# Nanobody replacements against a clostridial YmaF family protein

The target is a YmaF family protein from Clostridia: MRSHIHKFKFDCRLANGHNHRLLGYAGGMVGIGSFHFHFYYGVSSYRNHTHYFCGVTGMPRKTENGHIHKMEGVLEYNDMHEHIYKGHTSEEISYIPSSQVIGFVR

The starting binder is a nanobody, numbered sequentially along its chain: QVQLQESGGGLVQAGGSLRLSCKASGIIVSYVVDTWYRQAPGKERELVALIYENGTKGTVDSVKGRFTISRDNVQNTVYLEMNNLKPEDTAVYYCNAIGKGRMRQYWGQGTQVTVSS

Computed backbone of the complex, before any changes:
């Protein structure tokens, strides 16, 4: 199974009269084939403050064009509150790692 | 600080069974996922089984139907039941736990499983 990543874009649940957007990529893949998960982390969208978040995805769930993963957890406490989030990644984005480091050594 | 300790490894004949245990001790935070990995000599460590806090679980295809992961939340212990063992299952088995706060990872020191022909 080739290494891959997923994009995620969704809103957390309301708390203190507002919510935030979670947008980023879930890369840190562990496992192979139908038996794998991804680490993810990020910073929520700005609403006069932000929240950090991190977690691990659920197992892959097949879709018509690939697979997705559940994301759920709690945004890190900040500004005297927390937000619960529950969403899914996009379908996988194929990634073929390069072994070459881009740069100049002379 | 949290410590994980594996036990239950050893030498077994092909076709035999073992149950590995991974007991957590110390100040234990809530976990997100517990996993078992194994590493044979000269090979990379591979994920063998996982169990999420909500009870969702799975194993890698090569051990499907032979290995079962489970968790006893009262004893703070994760088990790997290994049946119909084969020589290719020979490896050091490690448990790993990922805590909710900051996704800290905790590792055991490993337990040797050796399956003879």
């Amino acid at each position: 199974m080739r290494s891959h990543i997923h994009k995620f874009k969704f809103d957390c649940r309301l708390a203190n009269g507002h919510n935030h957007r979670l947008l980023g990529y879930a890369g840190g893949m562990v496992g192979i084939g139908s038996f794998h998960f991804h680490f993810y982390y990020g910073v929520s969208s700005y609403r006069n403050h932000t929240h950090y978040f991190c977690g691990v995805t659920g197992m892959p769930r097949k879709t018509e064009n690939g697979h997705i993963h559940k994301m759920e957890g709690v945004l890190e406490y900040n500004d005297m509150h927390e937000h619960i989030y529950k969403g899914h990644t996009s379908e996988e984005i194929s990634y073929i790692p390069s072994s070459q480091v881009i740069g100049f050594v002379r | 600080q949290v410590q994980l300790q594996e036990s239950g490894g050893g030498l077994v004949q092909a076709g035999g069974s073992l149950r590995l245990s991974c007991k957590a001790s110390g100040i234990i935070v809530s976990y997100v996922v517990d996993t078992w990995y194994r590493q044979a000599p000269g090979k990379e460590r591979e994920l063998v089984a996982l169990i999420y806090e909500n009870g969702t679980k799975g194993t890698v295809d090569s051990v499907k139907g032979r290995f079962t992961i489970s968790r006893d939340n009262v004893q703070n212990t994760v088990y790997l039941e290994m049946n119909n063992l084969k020589p290719e299952d020979t490896a050091v088995y490690y448990c790993n736990a990922i805590g909710k706060g900051r996704m800290r990872q905790y590792w055991g020191q490993g337990t040797q499983v050796t399956v003879s022909s």

Every structure and every binding outcome described here is a computational prediction, not a measurement.

## CDR3 and the target's Cys54–Gly55 strand

The first candidate carries the binder replacements p.Val33Met and p.Met103Lys. It ranks far lower than the reference, which for now is the starting nanobody. In the reference, Met103 in CDR3 rests on target Cys54 and Gly55, while Val33 in CDR1 grazes target Val56. The candidate has no reliable predicted placement, so its contacts cannot be read. A charged lysine may suit that nonpolar patch poorly, but the longer side chain at 33 could also contribute.

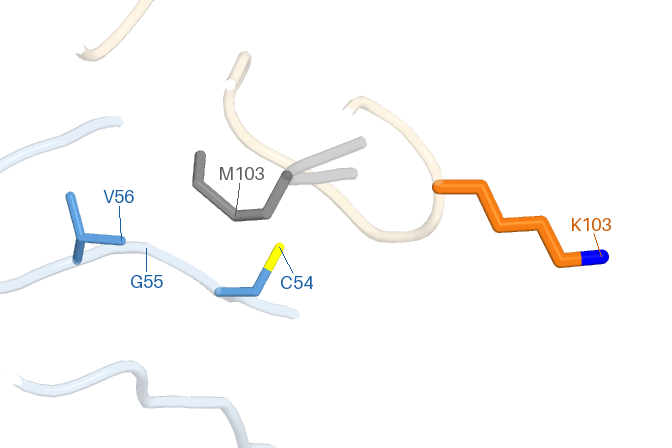
The p.Met103Lys variant is laid onto the earlier pose by target Cys54, Gly55 and Val56, with the old side chain gray, the new one orange and target residues blue. Here and below, any dashes link polar atoms that lie close in one sampled model; the discussion ignores those that don't recur across predictions.

With p.Thr59Phe and p.Met103Ser, the modelled interface deteriorates. Binder Thr59, in CDR2, only brushes target Phe35 in the reference, and the new complex is too uncertain to show whether a ring adds anything there. Serine is small and polar, so it plausibly leaves bare the target surface that Met103 covers.

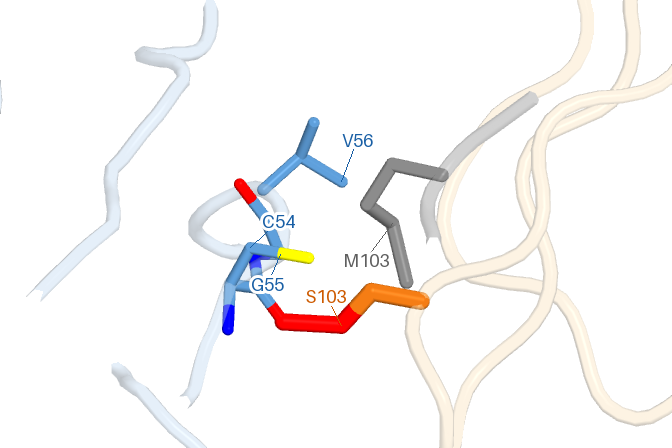
The p.Met103Ser replacement is shown with target Cys54, Gly55 and Val56.

## CDR2 and the surface around target Phe35

Combining p.Leu50Met with p.Thr59Leu gives a candidate that ranks much lower. Binder Leu50, in CDR2, sits against target Phe35, Phe37 and Met59, and no dependable arrangement emerges after the change. Methionine is hydrophobic too, but more flexible and differently branched in its reach. Shape may therefore matter here, although the replacement at 59 is not ruled out.

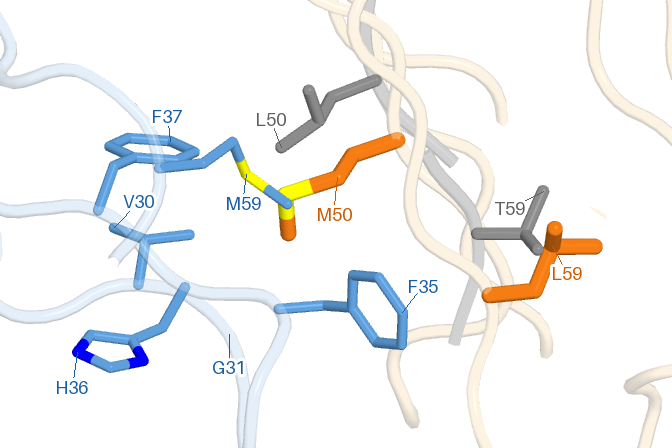
The p.Leu50Met and p.Thr59Leu replacements appear with target residues including Phe35, Phe37 and Met59.

Next come p.Thr35Ile and p.Leu50His, and the modelled interface deteriorates sharply. Binder Thr35 makes only marginal contact with target Phe37 in the reference, and the candidate cannot be placed with confidence. Histidine brings a flat, polar ring to the oily patch that Leu50 covers, a plausible mismatch, though its effect is mixed with that of the isoleucine.

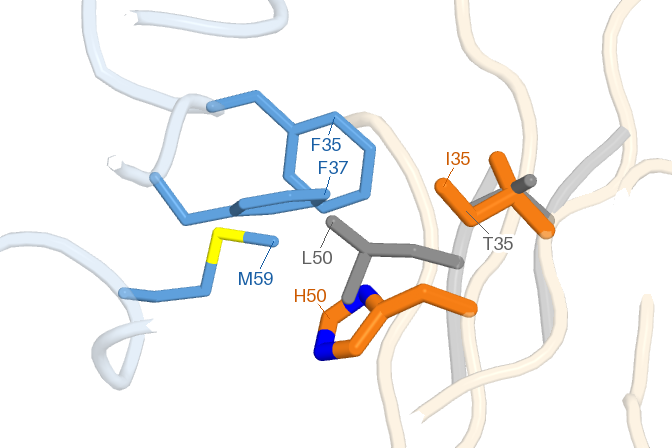
The p.Leu50His and p.Thr35Ile replacements are drawn beside target Phe35, Phe37 and Met59.

The pair p.Gly58Trp and p.Thr59Ser ranks far below the reference. Binder Gly58 lies just within reach of target Phe35 and Met59, and the prediction finds no convincing complex for the candidate. Going from no side chain to the largest one could crowd this spot or strain the CDR2 backbone.

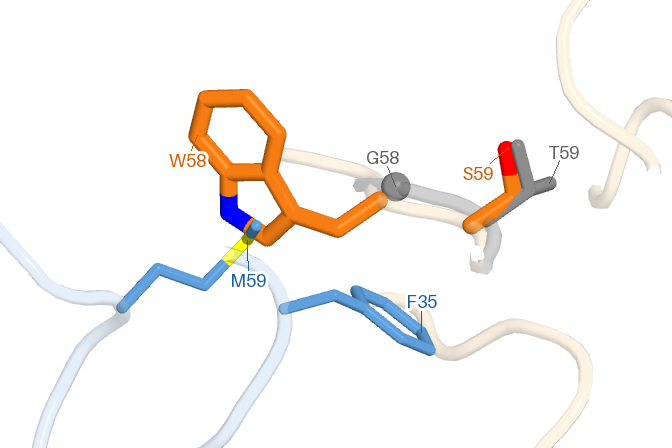
The p.Gly58Trp and p.Thr59Ser variant is laid onto the earlier pose near target Phe35 and Met59.

For p.Thr59Ile with p.Arg102Trp, the ranking is essentially unchanged, and the reference stays. Binder Ile59 skims target Phe35 just as threonine does. In CDR3, Arg102 gives up a salt bridge with target Glu76, and tryptophan makes only glancing contact with target Tyr52, Cys54 and Glu76. The salt bridge thus appears dispensable, at least in this combination.

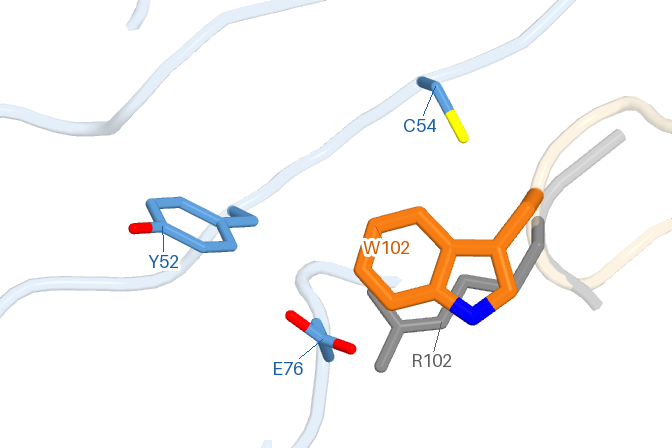
The p.Arg102Trp replacement is shown with target Tyr52, Cys54 and Glu76.

## Binder Tyr52 and the target's Thr57–Met59 loop

A candidate with p.Val33Leu and p.Tyr52Lys ranks much lower. Binder Tyr52, in CDR2, has two roles in the reference: it hydrogen-bonds to the backbone of target Thr57, and it lies against target Thr57, Gly58 and Met59. The candidate's placement is unresolved. Lysine can donate a hydrogen bond but has no rigid, flat face to lay on a loop, which may explain the loss.

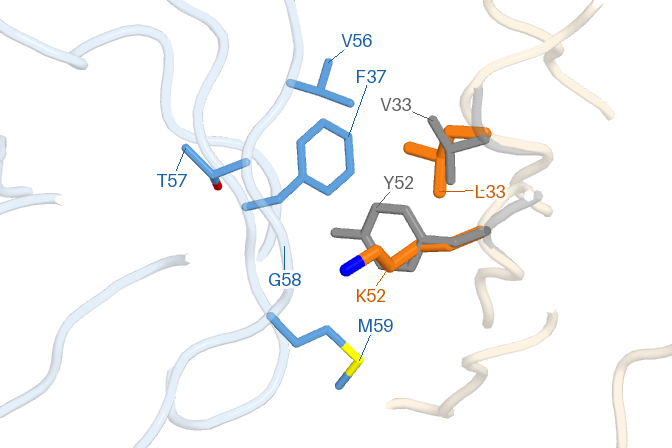
The p.Tyr52Lys and p.Val33Leu variant is laid onto the earlier pose beside target Phe37, Val56, Thr57, Gly58 and Met59.

When p.Tyr52Phe accompanies p.Thr59Val, the modelled interface deteriorates. Phenylalanine keeps the binder's ring and removes only its hydroxyl, yet even this candidate lacks a trustworthy complex. That suggests the hydrogen bond to the target backbone matters, with the caveat that binder position 59 changes too.

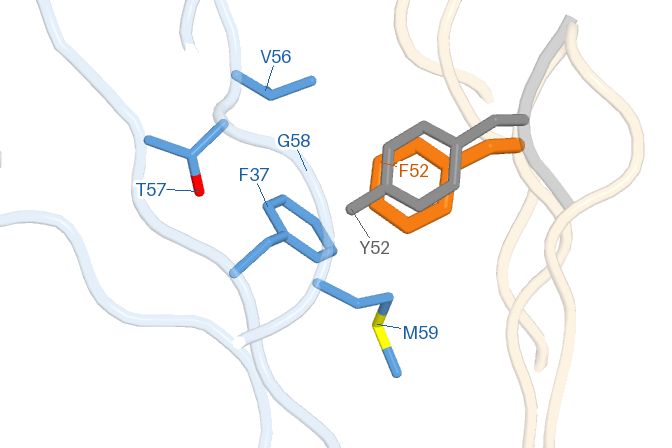
The p.Tyr52Phe replacement appears with target Phe37 and the stretch from Val56 to Met59.

The replacements p.Tyr52Asn and p.Met103Ile together rank far lower. They alter the binder's contacts with both the target loop and the Cys54–Gly55 strand, and no clear docking arrangement results. Asparagine is polar but much shorter than tyrosine, while isoleucine branches close to the backbone and reaches less far than methionine. Either could be responsible.

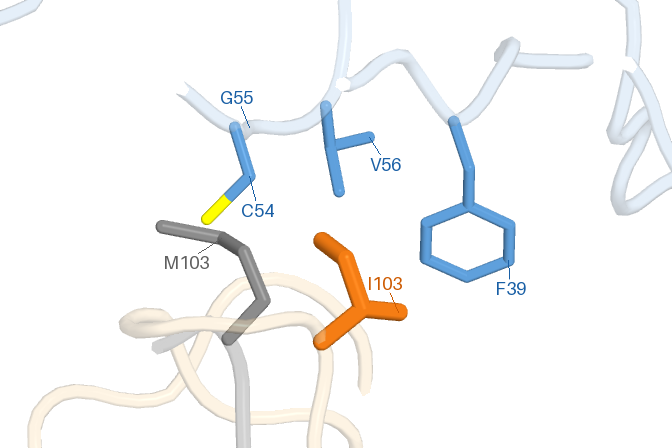
The p.Met103Ile replacement is drawn with target Phe39, Cys54, Gly55 and Val56.

A large deterioration of the modelled interface follows p.Tyr52Met and p.Thr56Ile. Binder Thr56, in CDR2, has only a faint contact with target Met59 to lose. The candidate's geometry is uncertain, but position 52 is the likelier cause, since methionine supplies neither a ring nor a hydroxyl.

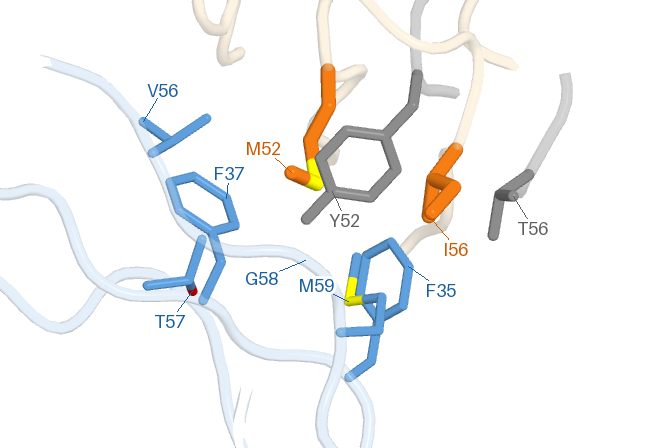
The p.Tyr52Met and p.Thr56Ile replacements are shown with target Phe35, Phe37 and Val56 to Met59.

With p.Tyr52Trp and p.Ile98Val, the candidate ranks much lower. Binder Ile98, in CDR3, contacts target Phe37, Phe39 and Val56 in the reference, and the new complex is not predicted reliably. Valine shortens that reach, while tryptophan enlarges the ring at 52 and moves its hydrogen-bond donor. Tyrosine may fit unusually well, although it is never replaced on its own.

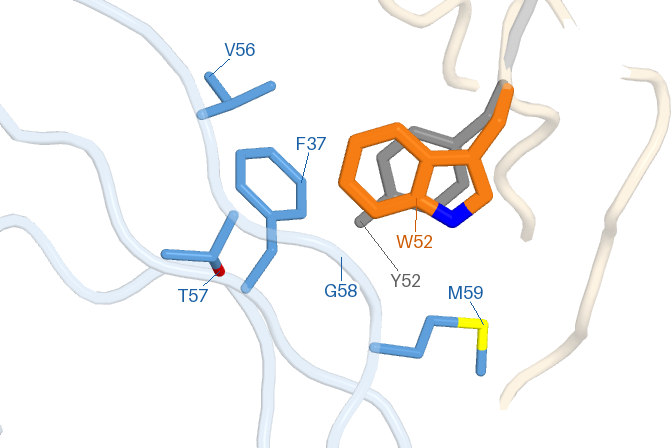
The p.Tyr52Trp variant is laid onto the earlier pose by target Phe37 and Val56 to Met59.

## The CDR loops around the target's strands

Pairing p.Val33Leu with p.Arg102Asn makes the modelled interface deteriorate greatly, leaving no credible placement. Asparagine cannot form the salt bridge to target Glu76, but the candidate with binder Trp102 also lacks it and holds its rank. Binder Val33 has little contact to lose. The contacts do not explain this result.

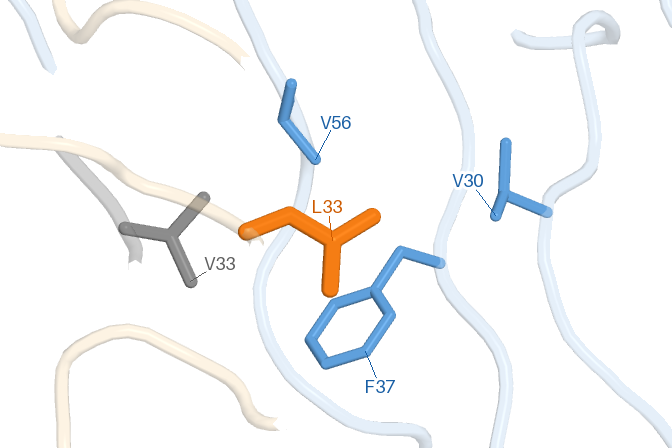
The p.Val33Leu replacement appears with target Val30, Phe37 and Val56.

The candidate bearing p.Thr35His and p.Gly58Asp falls far lower in the ranking. Both binder positions lightly touch hydrophobic target residues in the reference, Thr35 at Phe37 and Gly58 at Phe35 and Met59. With no settled complex to inspect, one can only infer that larger polar groups fit poorly here, or that CDR2 needs glycine's flexibility.

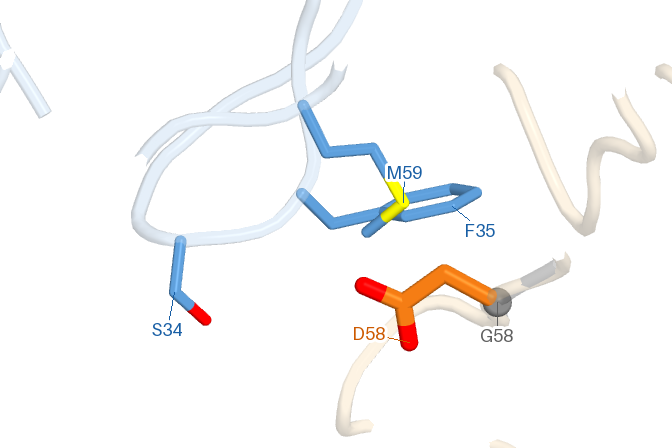
The p.Gly58Asp variant is laid onto the earlier pose near target Ser34, Phe35 and Met59.

With p.Arg102Gly and p.Met103Leu, the modelled interface improves. Binder Leu103 keeps methionine's contacts with target Cys54 and Gly55 and adds the rings of target Phe39 and Tyr41. Gly102 gives up the salt bridge and merely grazes target Tyr41 and Cys54. The broader hydrophobic contact probably outweighs the lost charge pair, and glycine may help the loop settle, but the two effects are not separated. Both replacements enter the reference.

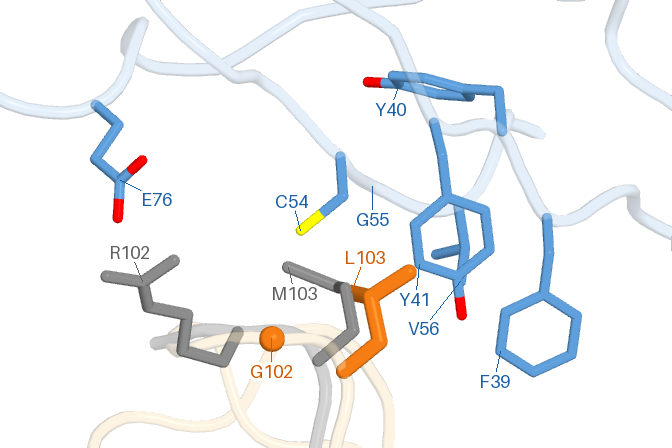
The p.Met103Leu and p.Arg102Gly replacements are shown with target residues including Phe39, Tyr41, Cys54, Gly55 and Glu76.

Adding p.Tyr31Ile and p.Val33Leu yields a candidate that ranks higher. Where binder Val33 only brushes target Val56, Leu33 sits firmly against both Val56 and Phe37. Binder position 31 has no consistent target contact before or after, so the leucine is the more visible explanation. The same leucine occurs in lower-ranking candidates with Lys52 or Asn102, which suggests that its value depends on the rest of the binder. Both replacements are carried forward.

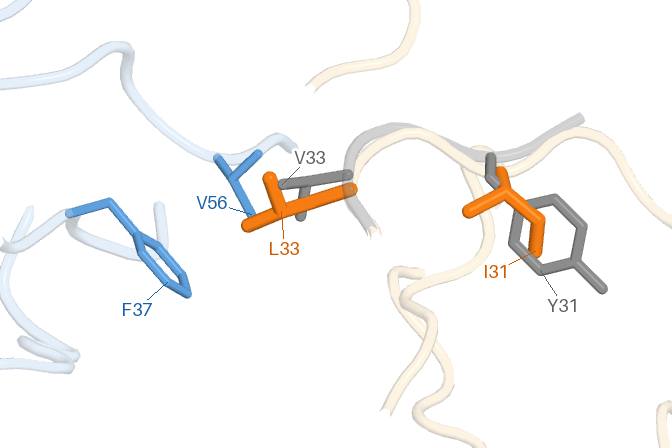
The p.Val33Leu and p.Tyr31Ile replacements are drawn with target Phe37 and Val56.

The next candidate introduces p.Thr56Asp and p.Gly101Arg, and the modelled interface improves. Neither binder position keeps a steady contact with the target, in the current reference or in the candidate. An effect on loop shape or surface charge is conceivable, but the contacts give no explanation. This candidate becomes the reference.

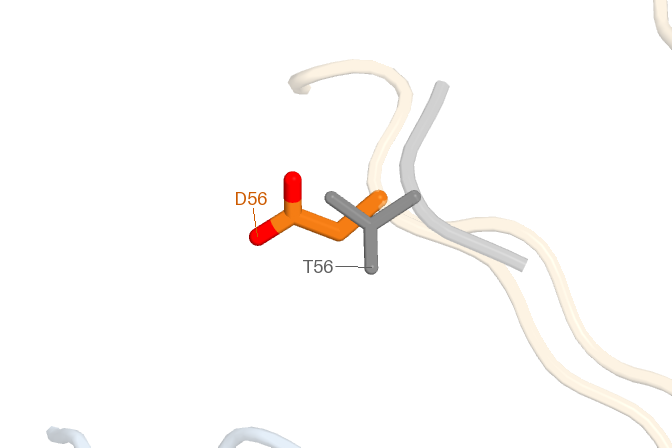
The p.Thr56Asp replacement is shown with no target residue close enough to be drawn.

After p.Val32Ile and p.Lys57Leu, the ranking stays about level. Binder Ile32, in CDR1, meets target Val56 as valine does, so its extra carbon finds no new partner. In CDR2, Leu57 loses the slight contact that lysine makes with target Met59. Neither replacement is kept.

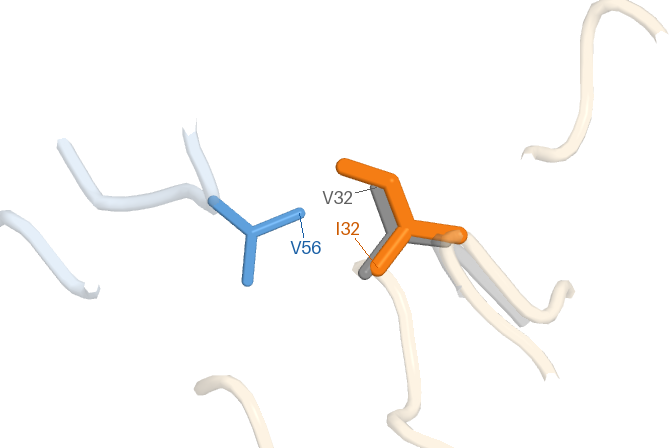
The p.Val32Ile replacement appears beside target Val56.

## The target's aromatic surface at Phe37 and Phe39

A candidate combining p.Leu50Asn and p.Leu103Gly ranks far lower. In the reference, binder Leu50 covers target Phe35, Phe37 and Met59, and binder Leu103 covers target Phe39, Tyr41, Cys54 and Gly55. One becomes polar and the other loses its side chain, and the nanobody no longer finds a well-defined position. Weakening both hydrophobic patches at once is the likely cause.

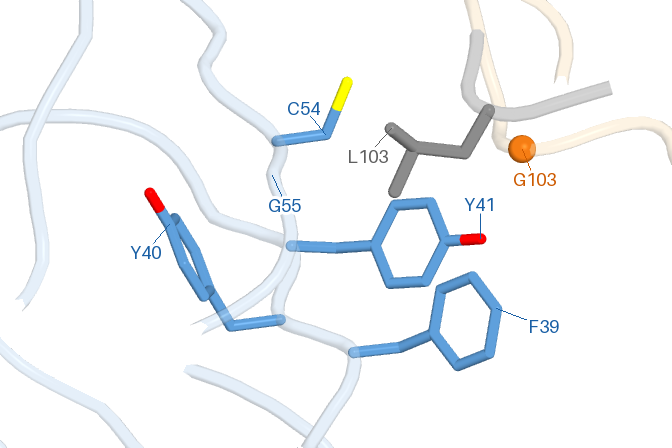
The p.Leu103Gly variant is laid onto the earlier pose by target Phe39, Tyr40, Tyr41, Cys54 and Gly55.

With p.Leu33Phe and p.Ile98Thr, the modelled interface deteriorates markedly. Binder Phe33 reaches the same target residues as leucine, Phe37 and Val56. Thr98, however, only skims target Phe39, whereas isoleucine presses against both Phe37 and Phe39. Framework Leu47 of the binder also loses its contact with target Gly31. The smaller, polar threonine probably undercovers the rings, and the bulkier phenylalanine may shift the fit. The reference stands.

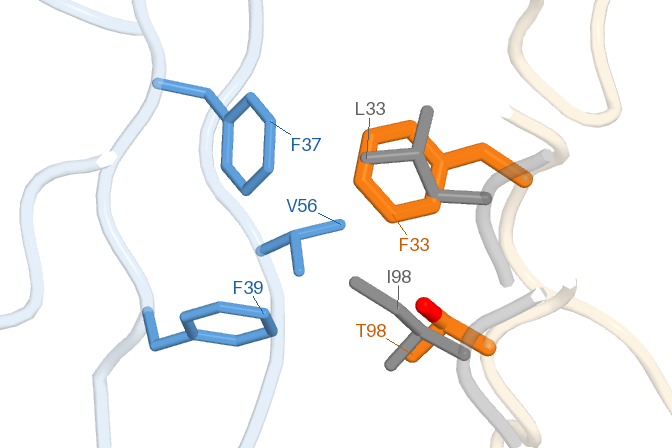
The p.Leu33Phe and p.Ile98Thr replacements are shown with target Phe37, Phe39 and Val56.

## The whole complex

The best design carries p.Tyr31Ile, p.Val33Leu, p.Thr56Asp, p.Gly101Arg, p.Arg102Gly and p.Met103Leu. It ranks far higher than the starting nanobody, and its interface is predicted with confidence.

Its sequence is: QVQLQESGGGLVQAGGSLRLSCKASGIIVSIVLDTWYRQAPGKERELVALIYENGDKGTVDSVKGRFTISRDNVQNTVYLEMNNLKPEDTAVYYCNAIGKRGLRQYWGQGTQVTVSS

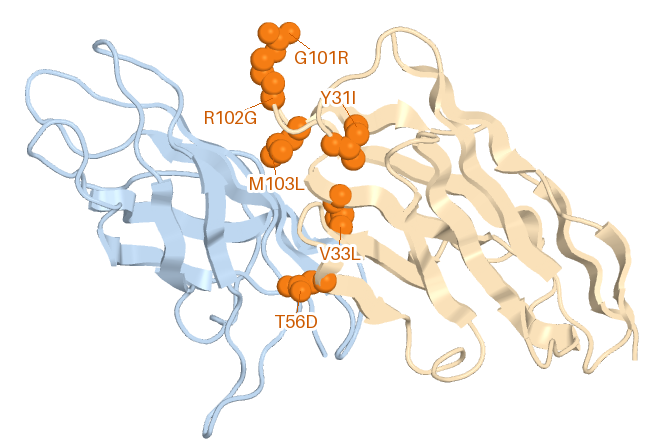
The final complex shows the target in pale blue and the binder in pale orange, with side chains that differ from the start as orange spheres.

## What this target wants from a binder

The predictions favor aliphatic side chains spread over the target's largely aromatic surface. Binder Leu50 covers target Phe35, Phe37 and Met59, and Ile98 covers target Phe37 and Phe39. Leu103 reaches target Phe39, Tyr41, Cys54 and Gly55. In CDR1, Leu33 bridges target Phe37 and Val56, while valine or isoleucine at 32 meets Val56. The framework contributes through residues left unchanged: Tyr37 on target Val30, Leu47 on target Gly31, Phe35 and Phe37, and Val60 on target Phe35.

At binder position 52, the predictions favor tyrosine. It lies along the target's Thr57–Met59 loop and, in the final model, hydrogen-bonds to the backbone of both Thr57 and Met59. The salt bridge to target Glu76 appears optional, and binder Ile31, Asp56 and Arg101 accompany gains without steady contacts to account for them.

The models disfavor polar or smaller residues at binder positions 50, 98 and 103, the tested substitutes for Tyr52, and added side chains at Gly58. Hydrophobicity alone does not seem sufficient, since candidates with Met50, Met33 or Phe33 also rank far lower. Because every candidate changes two residues, these preferences are inferences from pairs, and they point toward side chains that match the target's shape as well as its chemistry.